The target was an adaptor protein ClpS core domain-containing protein from a Bacteroidales bacterium.

Target sequence: MGDIYGESNPEEVSCIDSLSEEGNELILFNDNIHTFEYVIDCLVAICSLSYEQASNCAYIVDRKGLCTVKHGSYDELLVMYHALVEKDLKVEIR

Starting minibinder sequence: QSALELLMEELRNKAINFAKMYFSLETYKKMKNGELPIEEFKEFLEDFKEFQVSKNKSPEFKEILEIAIKKIFEEYLEKKKKKKKKKKQ

All structures and binding effects described here were computed, and none was measured.

The first mutant, E26D in the binder's second helix, was predicted to be neutral. Both acidic side chains only grazed target E25, so shortening this one altered little. The starting design remained the reference, the design on which each mutant was built and against which it was judged.

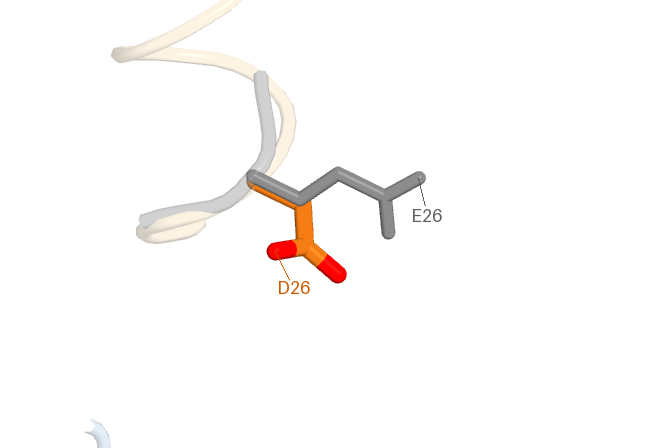
E26D, with no target residue near enough to draw; close-ups show old side chains in gray, new ones in orange and target residues in blue. Only one of the repeated predictions is pictured each time, with dashes for its possible hydrogen bonds; only those that persist from model to model count as bonds in the text.

M21S, in the binder's first helix, came out ahead in the prediction. Methionine had lain against target Q53, C57, C67 and V69. Serine gave up that packing but kept the main-chain hydrogen bond with target T68, and its hydroxyl also bonded to the T68 backbone as the binder repositioned. A small polar residue probably suited this close approach between the chains, and the mutant became the reference.

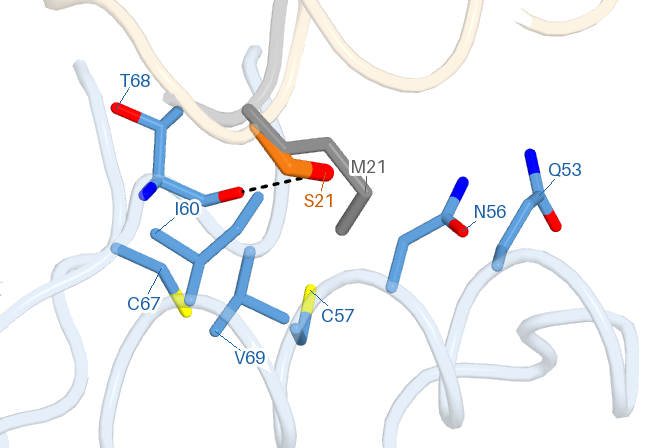
M21S beside target Q53, C57, C67, T68 and V69.

With S21Y/D47E/E50L, the modelled interaction became much weaker. Tyrosine rested against target Q53, N56, C57 and C67 but lost serine's bonding to T68. In the binder's third helix, E47 preserved the salt bridge to target R63, whereas uncharged L50 could not. The binder moved, and the backbones of its F23 and L25 lost their hydrogen bonds to target T68 and E25. No single edit could be blamed.

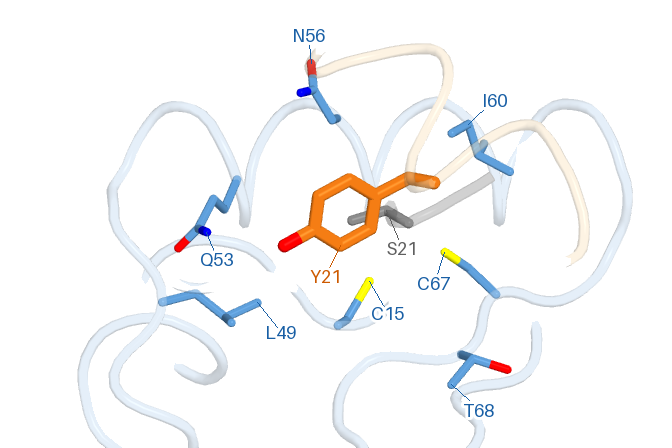
S21Y among target Q53, N56, I60, C67 and T68.

S21Q alone was predicted to bind worse. Glutamine retained the main-chain bond with target T68, but its longer side chain bonded to target N56 and the Q53 backbone instead, and the binder shifted. These new partners apparently did not make up for serine's short link to T68.

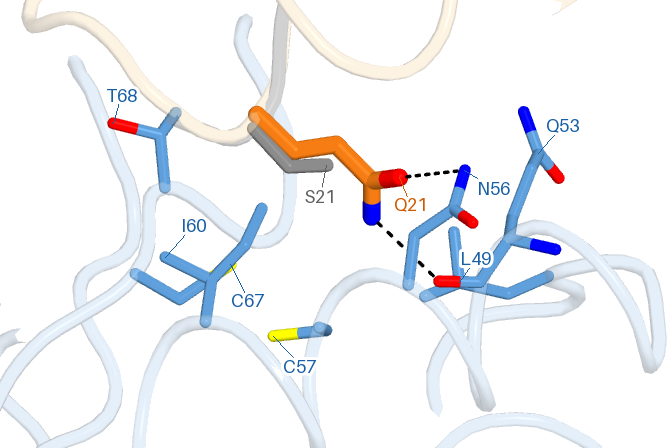
S21Q with target Q53, N56 and T68.

The mutant F18L/L25N/K29S was far less likely to bind, by the model, and no reliable complex emerged. In the reference, binder F18 in the first helix had covered target N56, Y59 and I60, while in the second helix L25 had lain against target E25 and H71, and K29 against target L19. Reducing nonpolar surface at all these sites may have been too costly, though the edits were not separated.

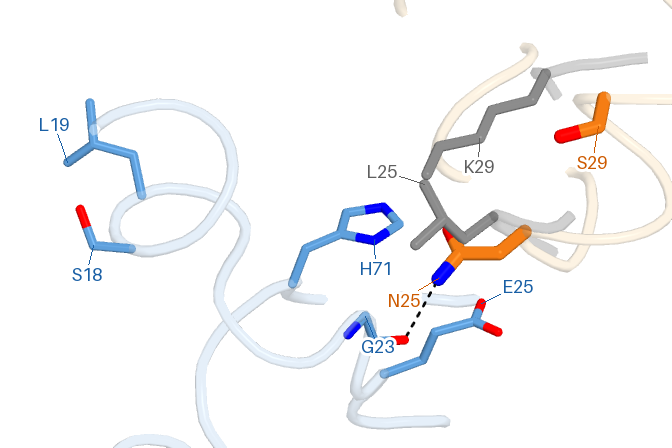
L25N and K29S near target L19, E25 and H71.

S21D was predicted to be strongly deleterious, and the binder could not be placed with confidence. Aspartate is small, but it normally cannot donate a hydrogen bond as serine does, and its charge would probably have been poorly accommodated between the chains.

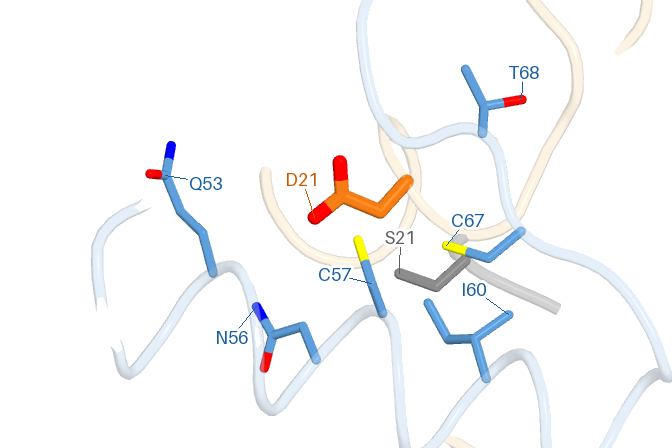
S21D facing target Q53, N56, C57 and T68.

F23Q/E50V/F51A fell far behind in the prediction. Q23, in the loop after the binder's first helix, still bonded to target T68 through its backbone and also touched target K64. V50 lost the salt bridge to target R63, and A51 reached only Y59, where phenylalanine had also covered target S55 and N56. The third helix's reduced hold may have contributed, despite a new salt bridge from binder D47 to target K64 in the altered pose.

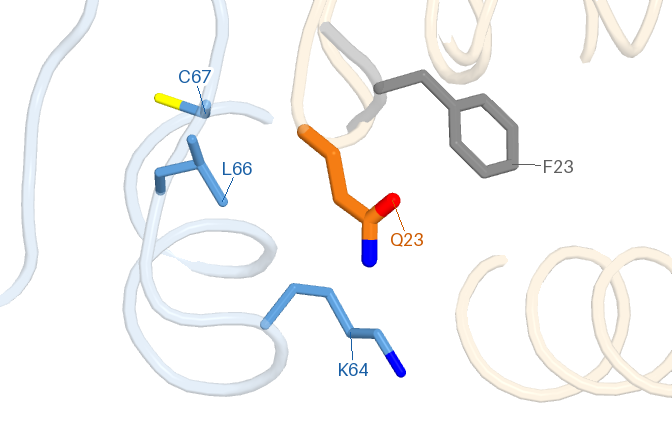
F23Q near target K64, L66 and C67, with the old binder laid onto the new pose.

For D47W, the model predicted much worse binding. Tryptophan spread across target Y59, R63 and K64 but forfeited the salt bridge to R63, and as the binder moved, its Y22 lost contact with target I60. This positively charged patch seemed to favor a compact acid over a large aromatic surface.

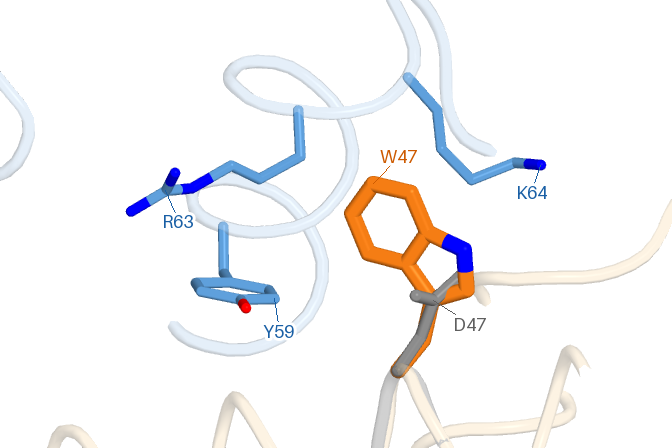
D47W against target Y59, R63 and K64, with the old binder laid onto the new pose.

The modelled interaction weakened with K20R/E50A/F51M. Binder position 20, in the first helix, stayed at the fringe of target T68 and H71. In a shifted pose, M51 met target N56 and Y59 but not S55, and A50 lost the salt bridge to target R63. That lost charge pair was a plausible cause, although it was not isolated.

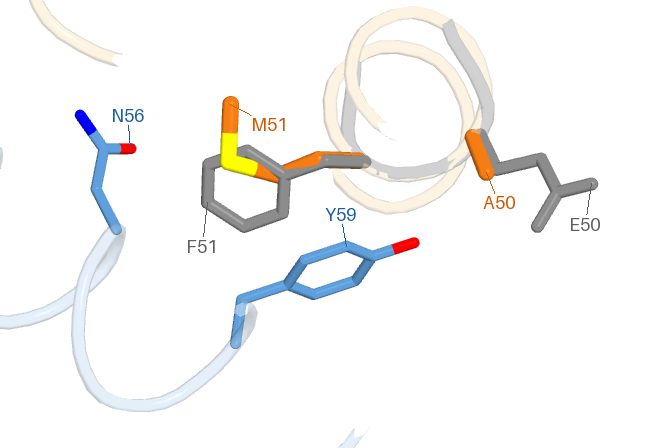
F51M and E50A with target N56 and Y59, the old binder laid onto the new pose.

F23R came out far behind in the prediction and yielded no dependable complex. Binder F23 had bonded to target T68 only through its backbone, so the contacts did not explain the loss. The ring may have supported the shape of the loop.

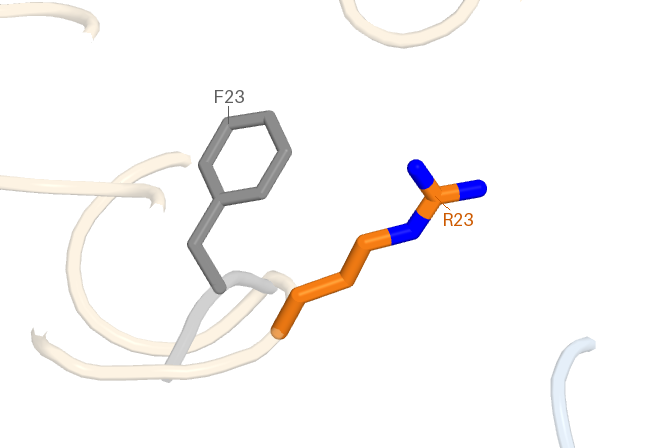
F23R, with no target residue close enough to be shown.

K20Q made no appreciable difference to predicted binding and was not kept. Lysine had brushed target T68 and H71, and after some movement of the binder, glutamine brushed target C15 and T68. The positive charge appeared dispensable at this edge.

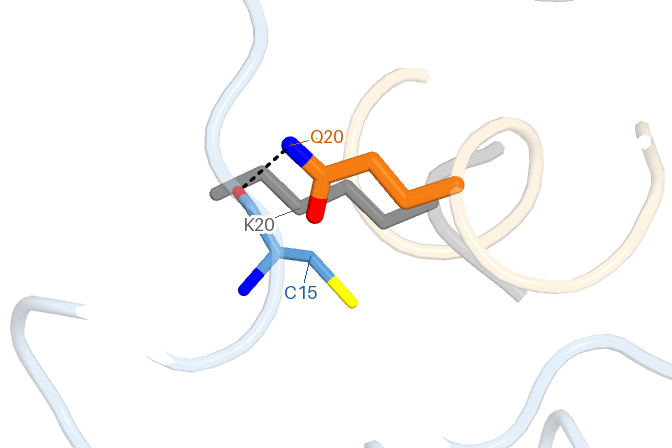
K20Q near target C15.

The model rated S21F much less likely to bind and found no convincing placement for it. Phenylalanine lacked the hydroxyl that had bonded to the backbone of target T68, and its rigid ring probably crowded the site.

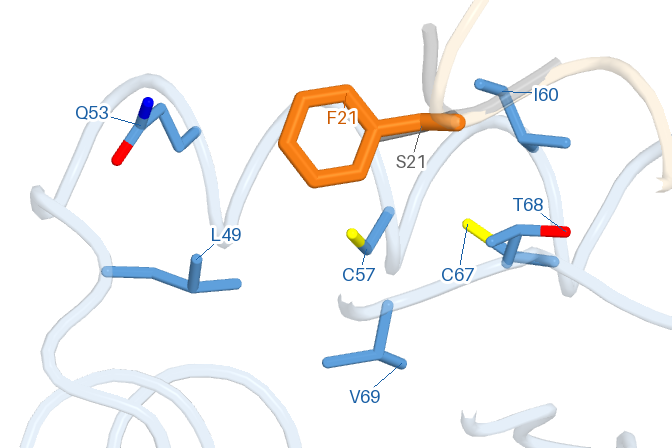
S21F among target Q53, C57, I60, T68 and V69.

L11I/K29R/F51H was predicted to be beneficial. Binder position 11, in the first helix, had no consistent target contact before or after, and R29 lost lysine's contact with target L19. H51 stayed against target Y59 and formed a hydrogen bond to N56, while binder D47 settled against target R63. A ring with polar nitrogens plausibly suited these aromatic and amide neighbours, but histidine's share of the gain was not isolated. All three edits passed into the new reference.

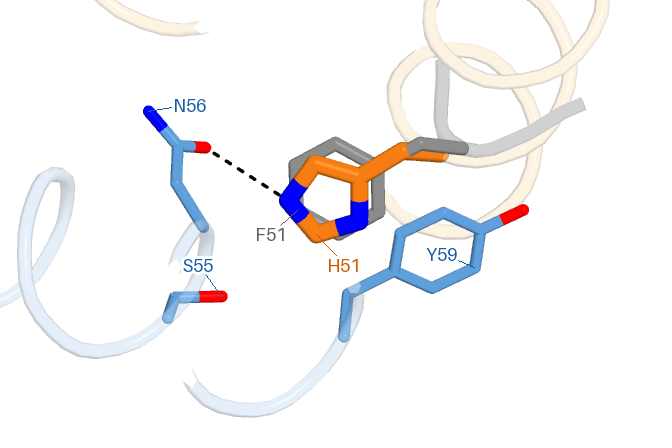
F51H beside target S55, N56 and Y59.

K14G/F44M/I67K came out level in the prediction and was not carried forward. Glycine removed the salt bridge from the binder's first helix to target E52, while binder H51 gained a hydrogen bond to target S55. Positions 44 and 67, in the binder's third and fourth helices, had no lasting target contact in either form. The bridge was therefore either of modest value or compensated for.

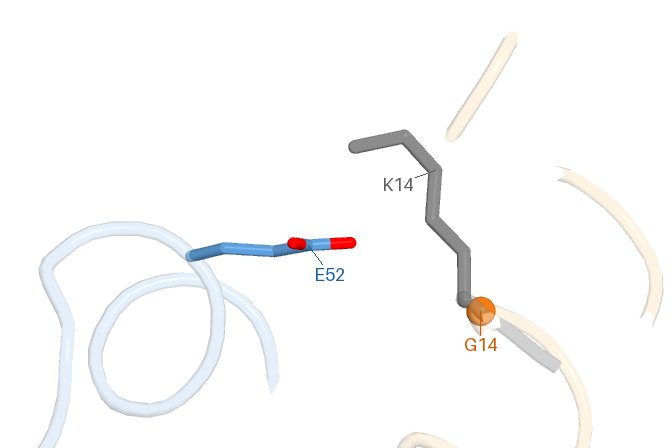
K14G and target E52, with the old binder laid onto the new pose.

F18L/D47E/E50D made the modelled interaction far weaker. L18 still touched target N56 and I60 but no longer reached Y59. Both acids kept their salt bridges to target R63, yet E47 lacked aspartate's packing against R63 and its backbone bond to Y59. The hydroxyl of binder S21 also lost its bond to target T68. Preserving charge and hydrophobicity was not enough, which suggested that side-chain shape mattered at one or more of these sites.

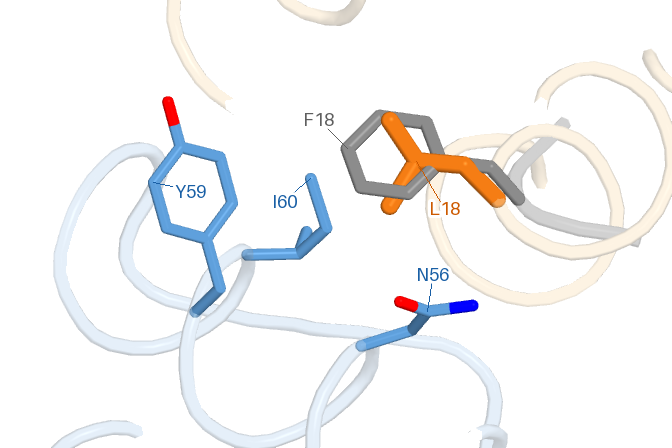
F18L with target N56, Y59 and I60.

F23Y was predicted to bind much worse, with no trustworthy pose. The edit added only a hydroxyl, and the reference's backbone bond to target T68 offered no explanation. As with arginine, a more polar side chain may have disturbed the packing that held the binder's loop in place.

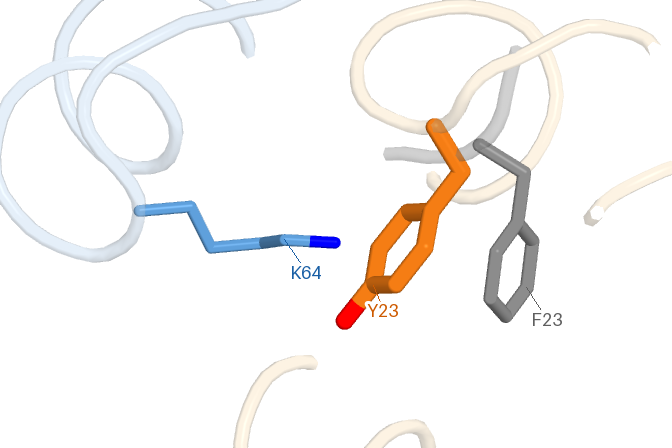
F23Y near target K64, with the mutant laid onto the earlier design's pose.

The prediction put K14Q/K20P/S21R far behind, and the complex could not be modelled reliably. The edits removed the charge that had paired with target E52, put proline into the binder's first helix, and replaced the serine facing target T68 with a long, charged residue. Helix distortion or crowding could each have been responsible.

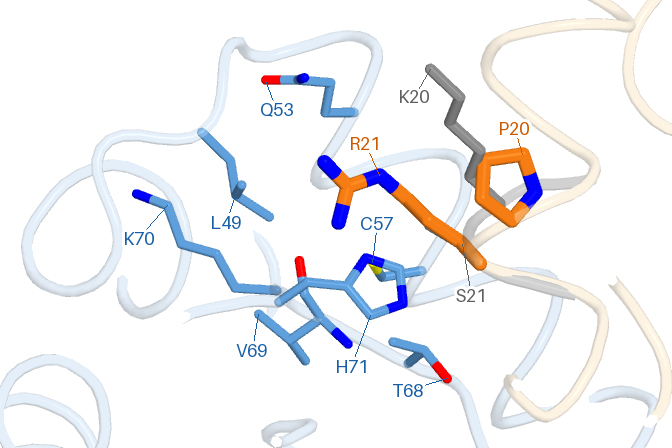
S21R and K20P near target Q53, C57, T68 and H71, with the mutant laid onto the earlier design's pose.

S21L/F23L/E50D was much less likely to bind, according to the model, which settled on no credible arrangement. The edits removed the hydroxyl that had bonded to target T68, replaced the loop's aromatic ring and shortened an acid paired with target R63. The result agreed with earlier losses at binder positions 21 and 23 without separating their effects.

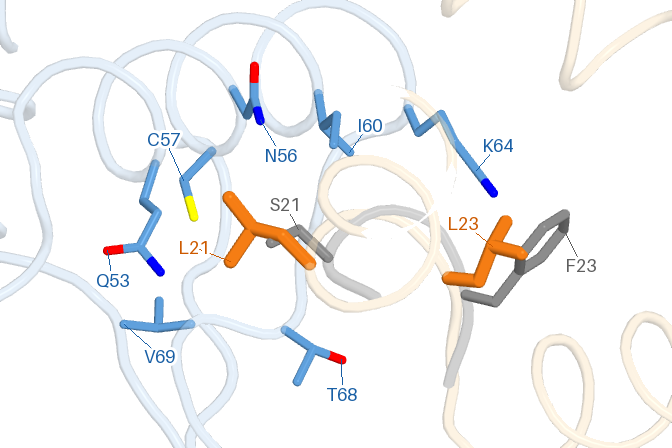
S21L and F23L near target Q53, I60, K64 and T68, with the mutant laid onto the earlier design's pose.

The best design overall was thus L11I/M21S/K29R/F51H, which had a confidently modelled interface and was predicted to bind better than the starting design.

Final sequence: QSALELLMEEIRNKAINFAKSYFSLETYRKMKNGELPIEEFKEFLEDFKEHQVSKNKSPEFKEILEIAIKKIFEEYLEKKKKKKKKKKQ

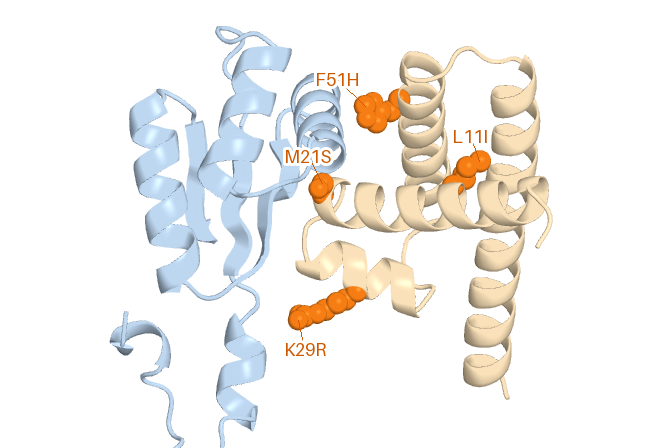
The final complex, with the target in pale blue, the binder in pale orange and the side chains that differ from the start as orange spheres.

For this target, the predictions favored hydrogen bonding to the strand residue T68, with a small, uncharged serine at binder position 21 and phenylalanine at 23. Larger or charged residues at 21 all fared worse, as did every mutant replacing F23, even with tyrosine.

Along the target's helical face, the preferred design placed aromatic binder residues F18 and Y22 over the surface formed by N56, Y59, I60 and K64. Binder D47 and E50 paired with target R63, and histidine at 51 combined contact with Y59 and a hydrogen bond to N56. Binder L25 supplied a nonpolar side chain against target E25 and H71. Support for F18, L25, E50 and H51 came only from combined edits, and Y22 was never varied. Binder positions 20 and 26 tolerated mild substitutions, and the salt bridge from K14 appeared expendable. The predictions argued chiefly against crowding position 21, altering F23 and giving up the acids facing target R63.